Biochemist: The target is small ribosomal subunit protein bS6 from Spirochaeta thermophila. Where does our 79-residue minibinder sit on it?

Target sequence: MTSLAISLKMVRQAEKRRKTVRTYELVCVFRSEQELYAQGKQKTVEVLSKHEAQIQKEEDMGERQLAYQIKKQTRGHYYVWVFNAKPEIISKLEHDLKYIPEVLRFLVTRVDTK

Starting binder: QELDEEERNYLLSLLQIIYDAGKSRKAGDDSEFFENFRETVIEILEKYPSLKEYAEEAKKFNDVKDFLEWLEELMKKLQ

The predicted pose of the binder on its target:
Amino acid sequence: MTSLAISLKMVRQAEKRRKTVRTYELVCVFRSEQELYAQGKQKTVEVLSKHEAQIQKEEDMGERQLAYQIKKQTRGHYYVWVFNAKPEIISKLEHDLKYIPEVLRFLVTRVDTK
Amino acid sequence: QELDEEERNYLLSLLQIIYDAGKSRKAGDDSEFFENFRETVIEILEKYPSLKEYAEEAKKFNDVKDFLEWLEELMKKLQ
């Protein structure tokens, strides 16, 4: 197999993996003030919907003291979504989440079925 | 490449999210959430060349309690 043929095979495999639906977990830390928490949650759901992420599970982890300040906040409200989506949309989803002021931090992780 | 203050604070905030999520999850399926959190920490640490040795350390944990203790100590070291 030539070096070009190997490279093309790797590109095609990468494209296929990006289009296969995967399960992800989004952990958000919202502003803890009730109205801001509610607004942040709603805006996050809108971002998930915009990118056709299909929510499977939700978990309200509650308000917590932050060990390290985030955007000068000492408390945050943690919330988790488990959702299905194509990998190709994850960077777009993260881009949109970055601009939600009520989201202090977020983290998207992939969750594989065993 | 060494972390500047902004990168370190950002990294610490991400590790804090994982630590808090890991500690507050109900028991029952420790292997599933442990594996996800460990892999996530590995991926985060691998983005920083100076922290790749910690990423290799993270790969060796098989117990969620030991992993979370290690993660807590790592966050202290990075302060």
């Amino acid at each position: 197999m030539t070096s070009l043929a190997i490279s093309l095979k790797m590109v095609r495999q990468a494209e296929k993996r990006r289009k296969t639906v995967r399960t992800y977990e989004l952990v958000c830390v919202f502003r803890s003030e009730q109205e801001l928490y509610a607004q942040g949650k709603q805006k996050t759901v809108e971002v998930l919907s915009k990118h056709e992420a299909q929510i499977q599970k939700e978990e309200d982890m509650g308000e917590r003291q932050l060990a390290y300040q985030i955007k000068k906040q000492t408390r945050g409200h943690y919330y988790v979504w488990v959702f299905n989506a194509k990998p190709e949309i994850i960077s777009k989803l993260e881009h949109d989440l970055k601009y939600i002021p009520e989201v202090l931090r977020f983290l998207v992780t992939r969750v594989d079925t065993k | 490449q060494e972390l500047d203050e902004e990168e370190r604070n950002y990294l610490l905030s991400l590790l804090q999210i994982i630590y808090d999520a890991g500690k507050s999850r109900k028991a029952g399926d420790d292997s599933e959430f442990f594996e996800n959190f460990r892999e996530t920490v590995i991926e985060i640490l691998e983005k920083y060349p100076s922290l790749k040795e910690y990423a290799e350390e993270a790969k060796k944990f098989n117990d969620v309690k030991d992993f979370l203790e290690w993660l807590e100590e790592l966050m202290k070291k990075l302060q």

Structural biologist: Two binder helices lie against the target's strands and neighbouring loops, a surface of mixed hydrophobic and charged side chains. All structures and binding effects we discuss come from a prediction model, not from laboratory measurement.

Biochemist: What does the binder mutation F33Y do?

Structural biologist: Phe33, in helix 2, has no consistent target contact. The mutation is predicted to be neutral. Tyr33 only grazes target Glu25, and the starting design remains the current lead.

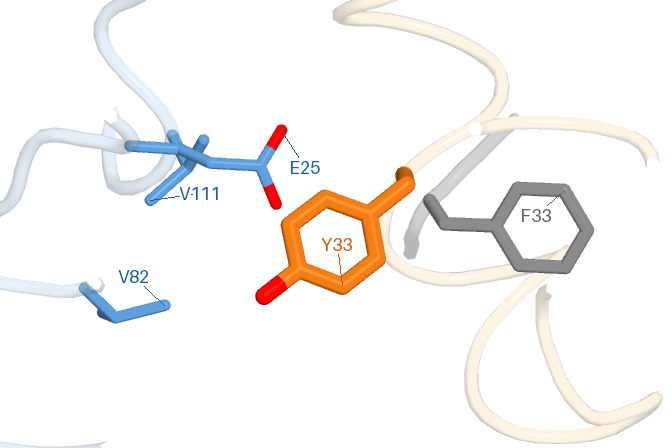
F33Y near target Glu25, Val82 and Val111, with the old side chain gray, the new one orange and target residues blue. The close-ups each come from a single predicted structure, whose polar contacts are dashed; the description keeps to bonds found in a majority of the models.

Biochemist: And S50A?

Structural biologist: Ser50 sits in a loop, without a lasting partner on the target. Predicted affinity is essentially unchanged. Alanine finds no partner either, which probably explains the indifference.

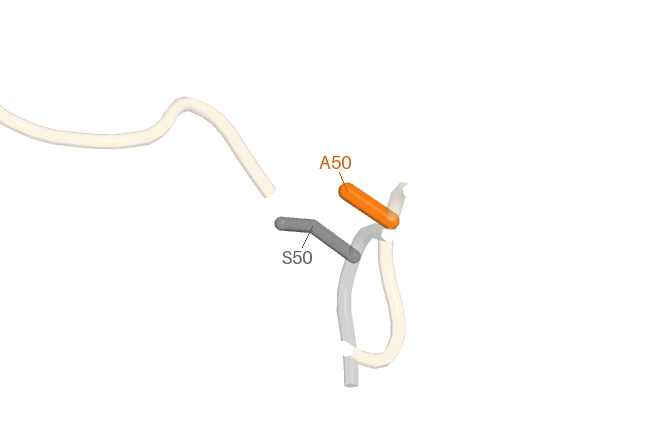
S50A, with no target residue near enough to draw.

Biochemist: What about L14R in helix 1?

Structural biologist: Leu14 lightly touches target Phe106 and Leu107. Predicted affinity decreases sharply, and the binder cannot be placed reliably. A long, charged side chain probably suits this hydrophobic spot poorly, and may also disturb the binder's own packing.

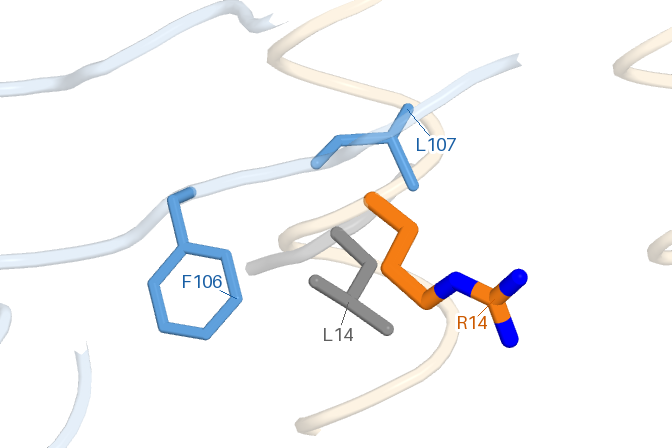
L14R beside target Phe106 and Leu107.

Biochemist: How does its neighbour respond in S13L?

Structural biologist: Ser13 rests against target Ile70 and Arg105, hydrogen bonding to the arginine. The predicted effect is strongly negative, with no dependable binding arrangement. Leucine cannot make that bond and is probably too bulky for the space.

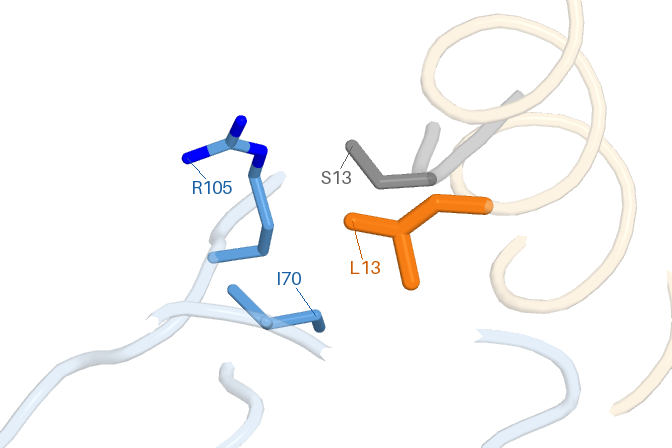
S13L with target Ile70 and Arg105.

Biochemist: What happens with S31E+N36I?

Structural biologist: Loop residue Ser31 has no stable target contact, while Asn36 in helix 2 leans on target Val111. Predicted affinity is lower. The mutant's placement is uncertain, so contacts offer no explanation, and neither mutation can be blamed individually.

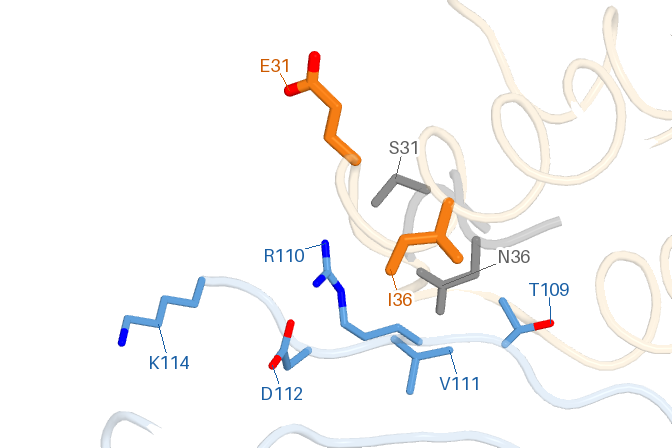
S31E+N36I near target Thr109, Val111 and Asp112.

Biochemist: And E32Q+N36Y?

Structural biologist: Glu32 brushes target Val111 and Lys114, and Asn36 lies against that same valine. The pair is predicted to be neutral and is not kept. Tyr36 contacts target Val111 and Asp112 and bonds to the valine's backbone, while Gln32 grazes target Thr113. Binder Thr40 loses contact with target Leu107, perhaps cancelling any gain.

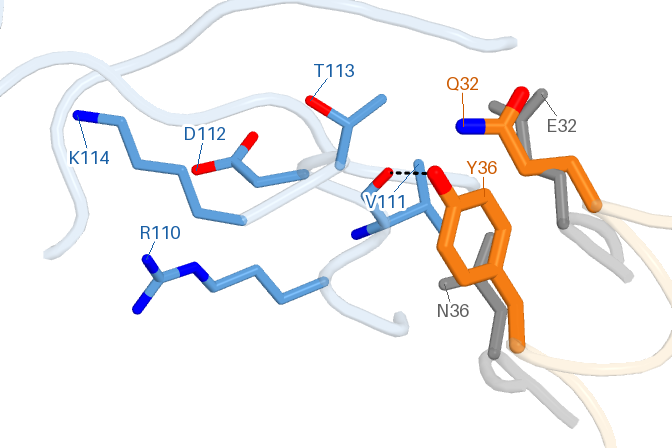
E32Q+N36Y alongside target Val111, Asp112, Thr113 and Lys114.

Biochemist: What does T40K do?

Structural biologist: Thr40, in helix 2, sits against Leu107 and Thr109 on a target strand. Predicted affinity increases, making this mutant the current lead. Lys40 keeps the leucine contact and hydrogen bonds to the backbone of target Val108. Its hydrocarbon stem probably preserves packing while carrying the amino group to a carbonyl beyond threonine's reach.

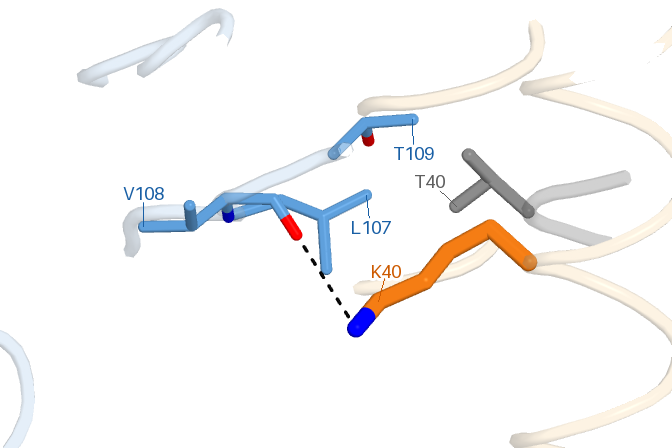
T40K with target Leu107, Val108 and Thr109.

Biochemist: With Lys40 in place, what about R25Y?

Structural biologist: Arg25, in a binder loop, forms salt bridges with target Glu25 and Glu59. The mutation is predicted to be highly deleterious, and no convincing complex emerges. Tyrosine lacks the positive charge that likely anchors the loop to this acidic patch.

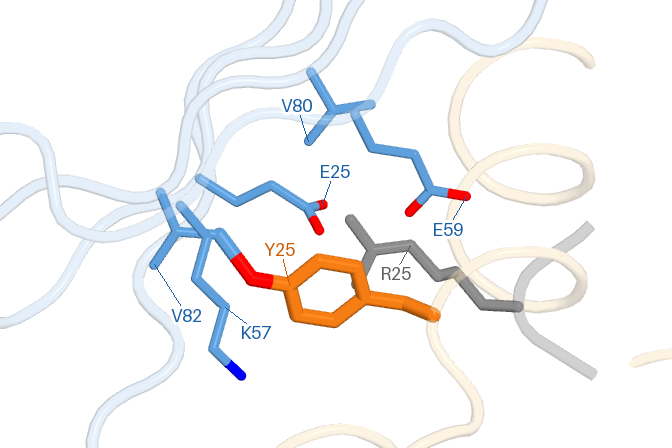
R25Y near target Glu25, Lys57 and Glu59.

Biochemist: How does Q16F+E32D fare?

Structural biologist: Gln16, in helix 1, lies against target Leu66 and Ala67 and bonds to the target backbone at Ala67 and Tyr68. Glu32 skims target Val111 through Thr113. This mutant is inferior by the score. Phe16 contacts target Ala67 and Tyr68, Asp32 stays peripheral, and binder Asp20 and Ser24 gain polar links to target Arg64. Losing the backbone bonds may outweigh those gains, though the pair leaves the cause open.

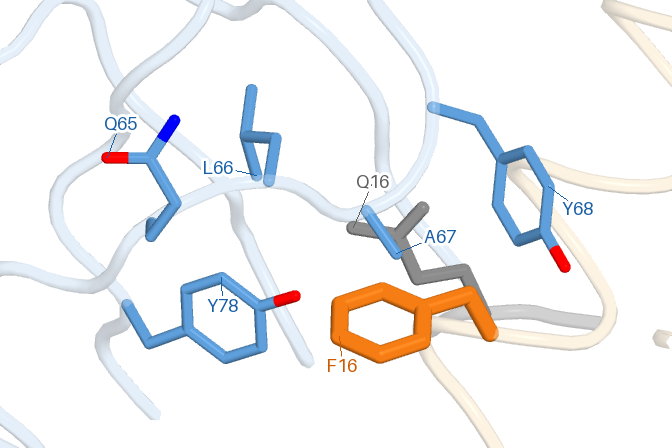
Q16F beside target Leu66, Ala67 and Tyr68.

Biochemist: What about E32L alone?

Structural biologist: Glu32 has only those glancing contacts with the target's tail. Predicted affinity holds about level, so the current lead stands. Leu32 settles against target Asp112 and Thr113, but these polar residues probably offer a hydrophobic side chain little reward.

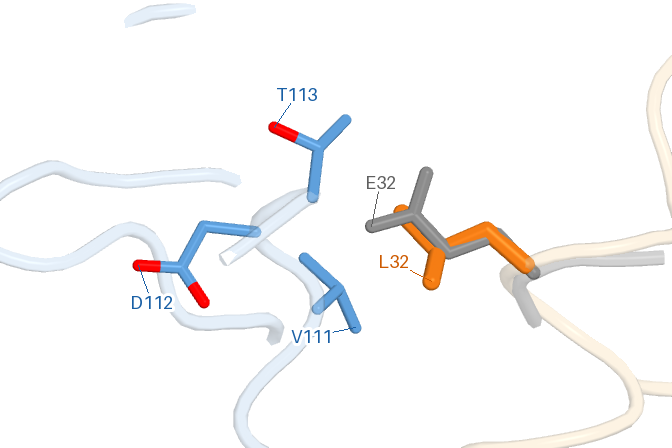
E32L with target Val111, Asp112 and Thr113.

Biochemist: And Q16H?

Structural biologist: Gln16 again starts with its bonds to the backbone of target Ala67 and Tyr68. The predicted effect is negative. His16 touches both residues without those bonds. Binder Ser13 loses target Ile70, although binder Ser24 bonds to target Arg64. Both rings tried here forfeit the backbone bonds, suggesting that glutamine's reach and amide geometry matter.

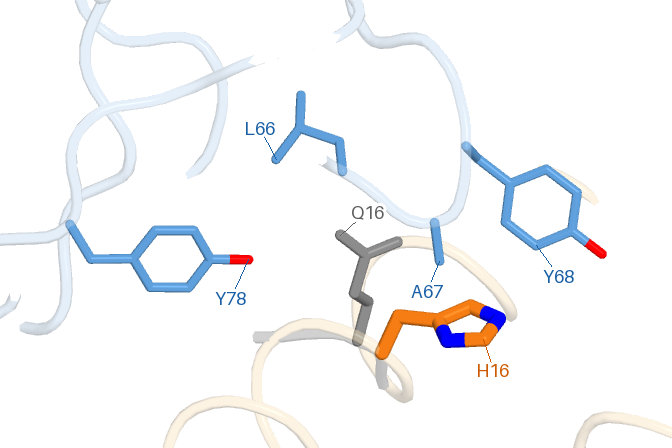
Q16H near target Ala67, Tyr68 and Tyr78.

Biochemist: What follows from A21D?

Structural biologist: Ala21, in helix 1, just reaches target Val27 and Met61. Predicted affinity decreases. Asp21 puts a negative charge near target Glu25, and binder Gln16 loses its bond to the backbone of target Tyr68. Charge repulsion is a likely cause.

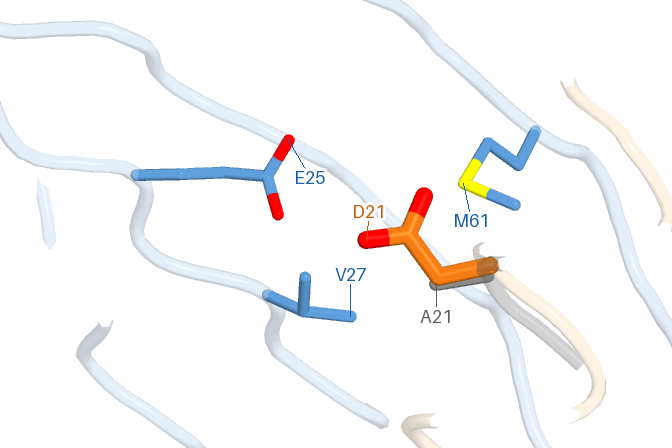
A21D among target Glu25, Val27 and Met61.

Biochemist: What does F37Y do?

Structural biologist: Phe37, in helix 2, rests on target Thr109. Predicted affinity is much higher, and this becomes the current lead. Tyr37 retains that contact while also touching and hydrogen bonding to target Glu25. The ring seems already positioned to present a hydroxyl to the carboxylate, adding a bond at little cost.

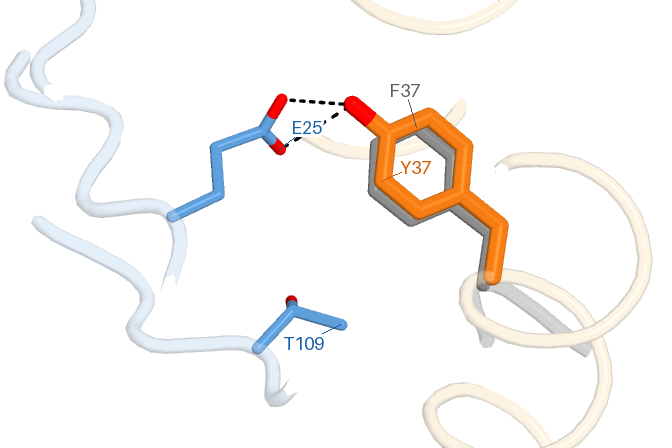
F37Y with target Glu25 and Thr109.

Biochemist: On that background, what about N9G+N36A?

Structural biologist: Asn9, in helix 1, has no regular target partner. Asn36 now lies on target Val111, bonding to its backbone and to target Thr113. The pair is predicted to be beneficial, and both join the current lead. Ala36 keeps only the valine packing, and Gly9 grazes target Tyr68. Binder Glu5 now touches and bonds to that tyrosine, while binder Met75 and Gln79 leave it. Binder Gln16 trades its backbone bond at target Tyr68 for one at Gln65. Helix 1 may be settling differently against this loop, but neither mutation can take sole credit.

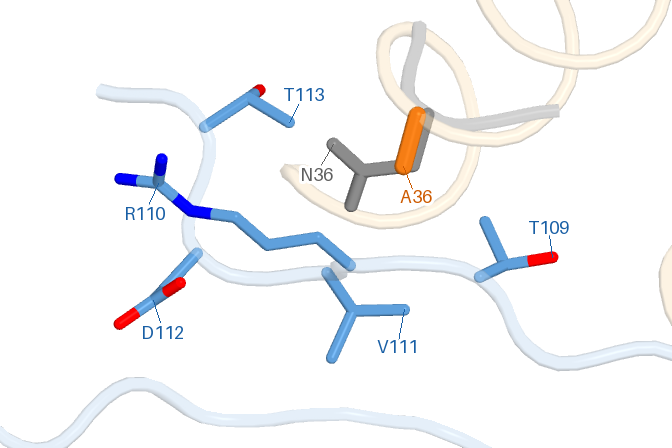
N36A near target Thr109, Val111 and Thr113.

Biochemist: How about I17A?

Structural biologist: Ile17, in helix 1, nestles among target Val27, Val29, Arg105, Phe106 and Leu107. Predicted affinity is far lower. Ala17 merely brushes target Val27 and Tyr78. Binder Gln16 stops packing against that tyrosine, while binder Asp20 picks up target Arg64. A lone methyl group probably leaves a hollow in the interface's hydrophobic centre.

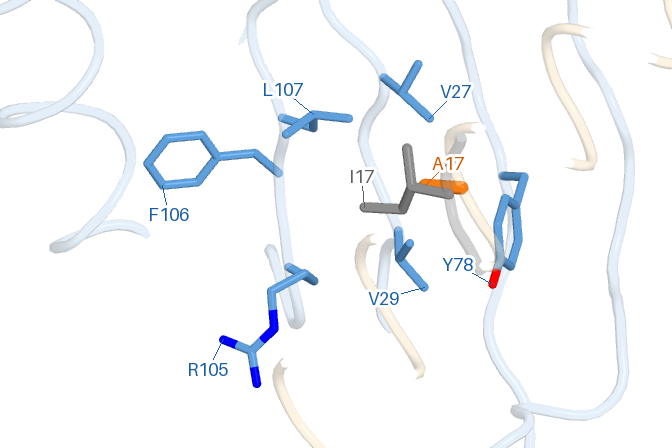
I17A with target Val27, Val29, Arg105, Phe106 and Leu107.

Biochemist: And F33Y+N62K?

Structural biologist: Phe33 now lies against target Val111, while loop residue Asn62 has no persistent target contact. The predicted effect is neutral. Tyr33 keeps the valine contact and Lys62 finds none. Binder Arg25 gains a salt bridge to target Glu59, without evident benefit.

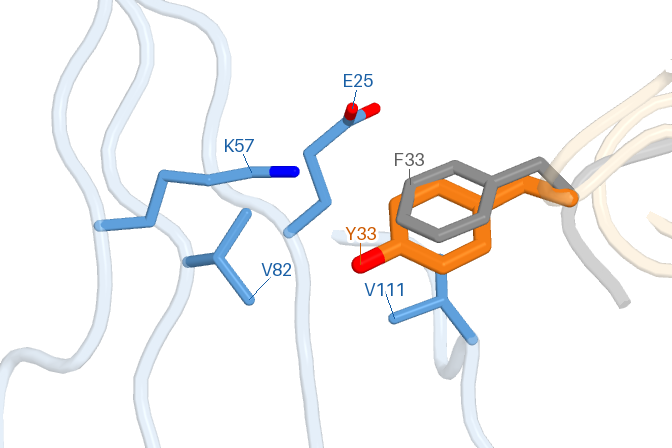
F33Y near target Glu25, Lys57, Val82 and Val111.

Biochemist: What if the pairing is E32D+F33Y?

Structural biologist: Glu32 skims target Val111 and Asp112, with Phe33 on the valine. Predicted affinity again barely moves, and neither pair is retained. Asp32 grazes the valine, Tyr33 rests on it, and the same extra salt bridge appears. Unlike at binder position 37, the added hydroxyl apparently finds no bonding partner.

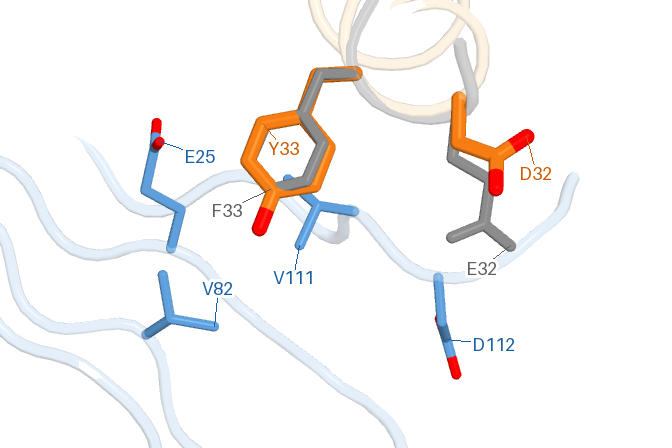
E32D+F33Y beside target Glu25, Val111 and Asp112.

Biochemist: What does D20I do?

Structural biologist: Asp20, in helix 1, touches and hydrogen bonds to target Tyr78. The mutation is predicted to be neutral and is not carried forward. Ile20 fits against target Met61, Arg64 and Tyr78, so broader packing plausibly compensates for the lost bond.

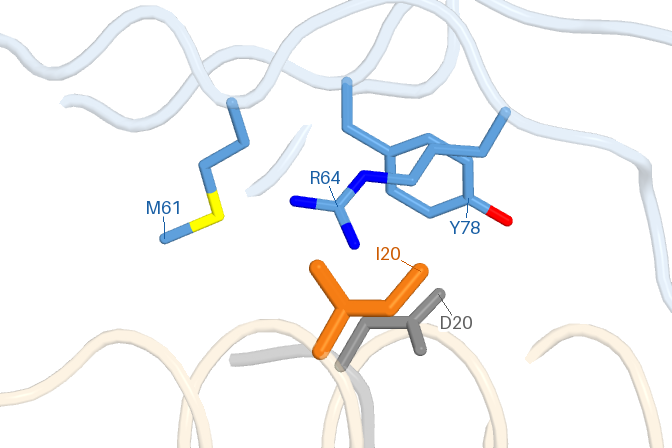
D20I with target Met61, Arg64 and Tyr78.

Biochemist: Which design comes out best overall?

Structural biologist: The one carrying N9G+N36A+F37Y+T40K. It is far superior to the start by the score, and its interface is predicted with confidence.

Final binder: QELDEEERGYLLSLLQIIYDAGKSRKAGDDSEFFEAYREKVIEILEKYPSLKEYAEEAKKFNDVKDFLEWLEELMKKLQ

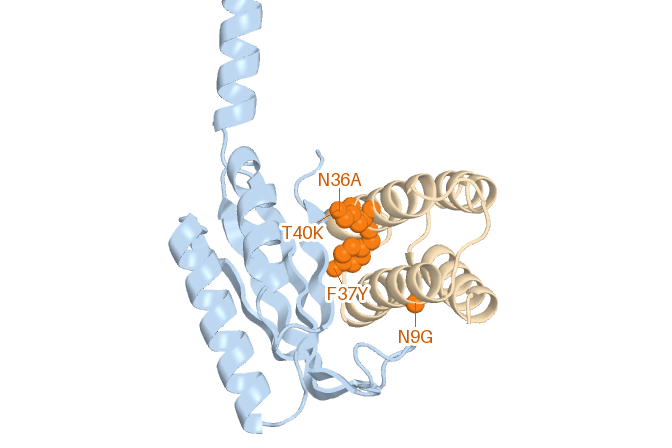
The final complex, with the target pale blue, the binder pale orange and the side chains changed by N9G+N36A+F37Y+T40K as orange spheres.

Biochemist: So what does this target want from a binder?

Structural biologist: On helix 1, the predictions favor a substantial hydrophobic side chain, Ile17, over target Val27, Val29 and Leu107, supported by binder Leu14 and Ile18. Around it they favor a small, polar Ser13 against target Arg105, and the Gln16 amide bonding to the target's loop backbone.

At target Glu25, they favor a positive charge from binder Arg25 and a hydroxyl from binder Tyr37, while the long Lys40 reaches the backbone of target Val108. Small residues at binder positions 9 and 36 are favored as a pair, and positions 20, 32 and 33 tolerate some variation.

The predictions argue against bulk at binder position 13, arginine at 14, rings at 16, shrinking 17, an acid at 21, or losing the positive charge at 25.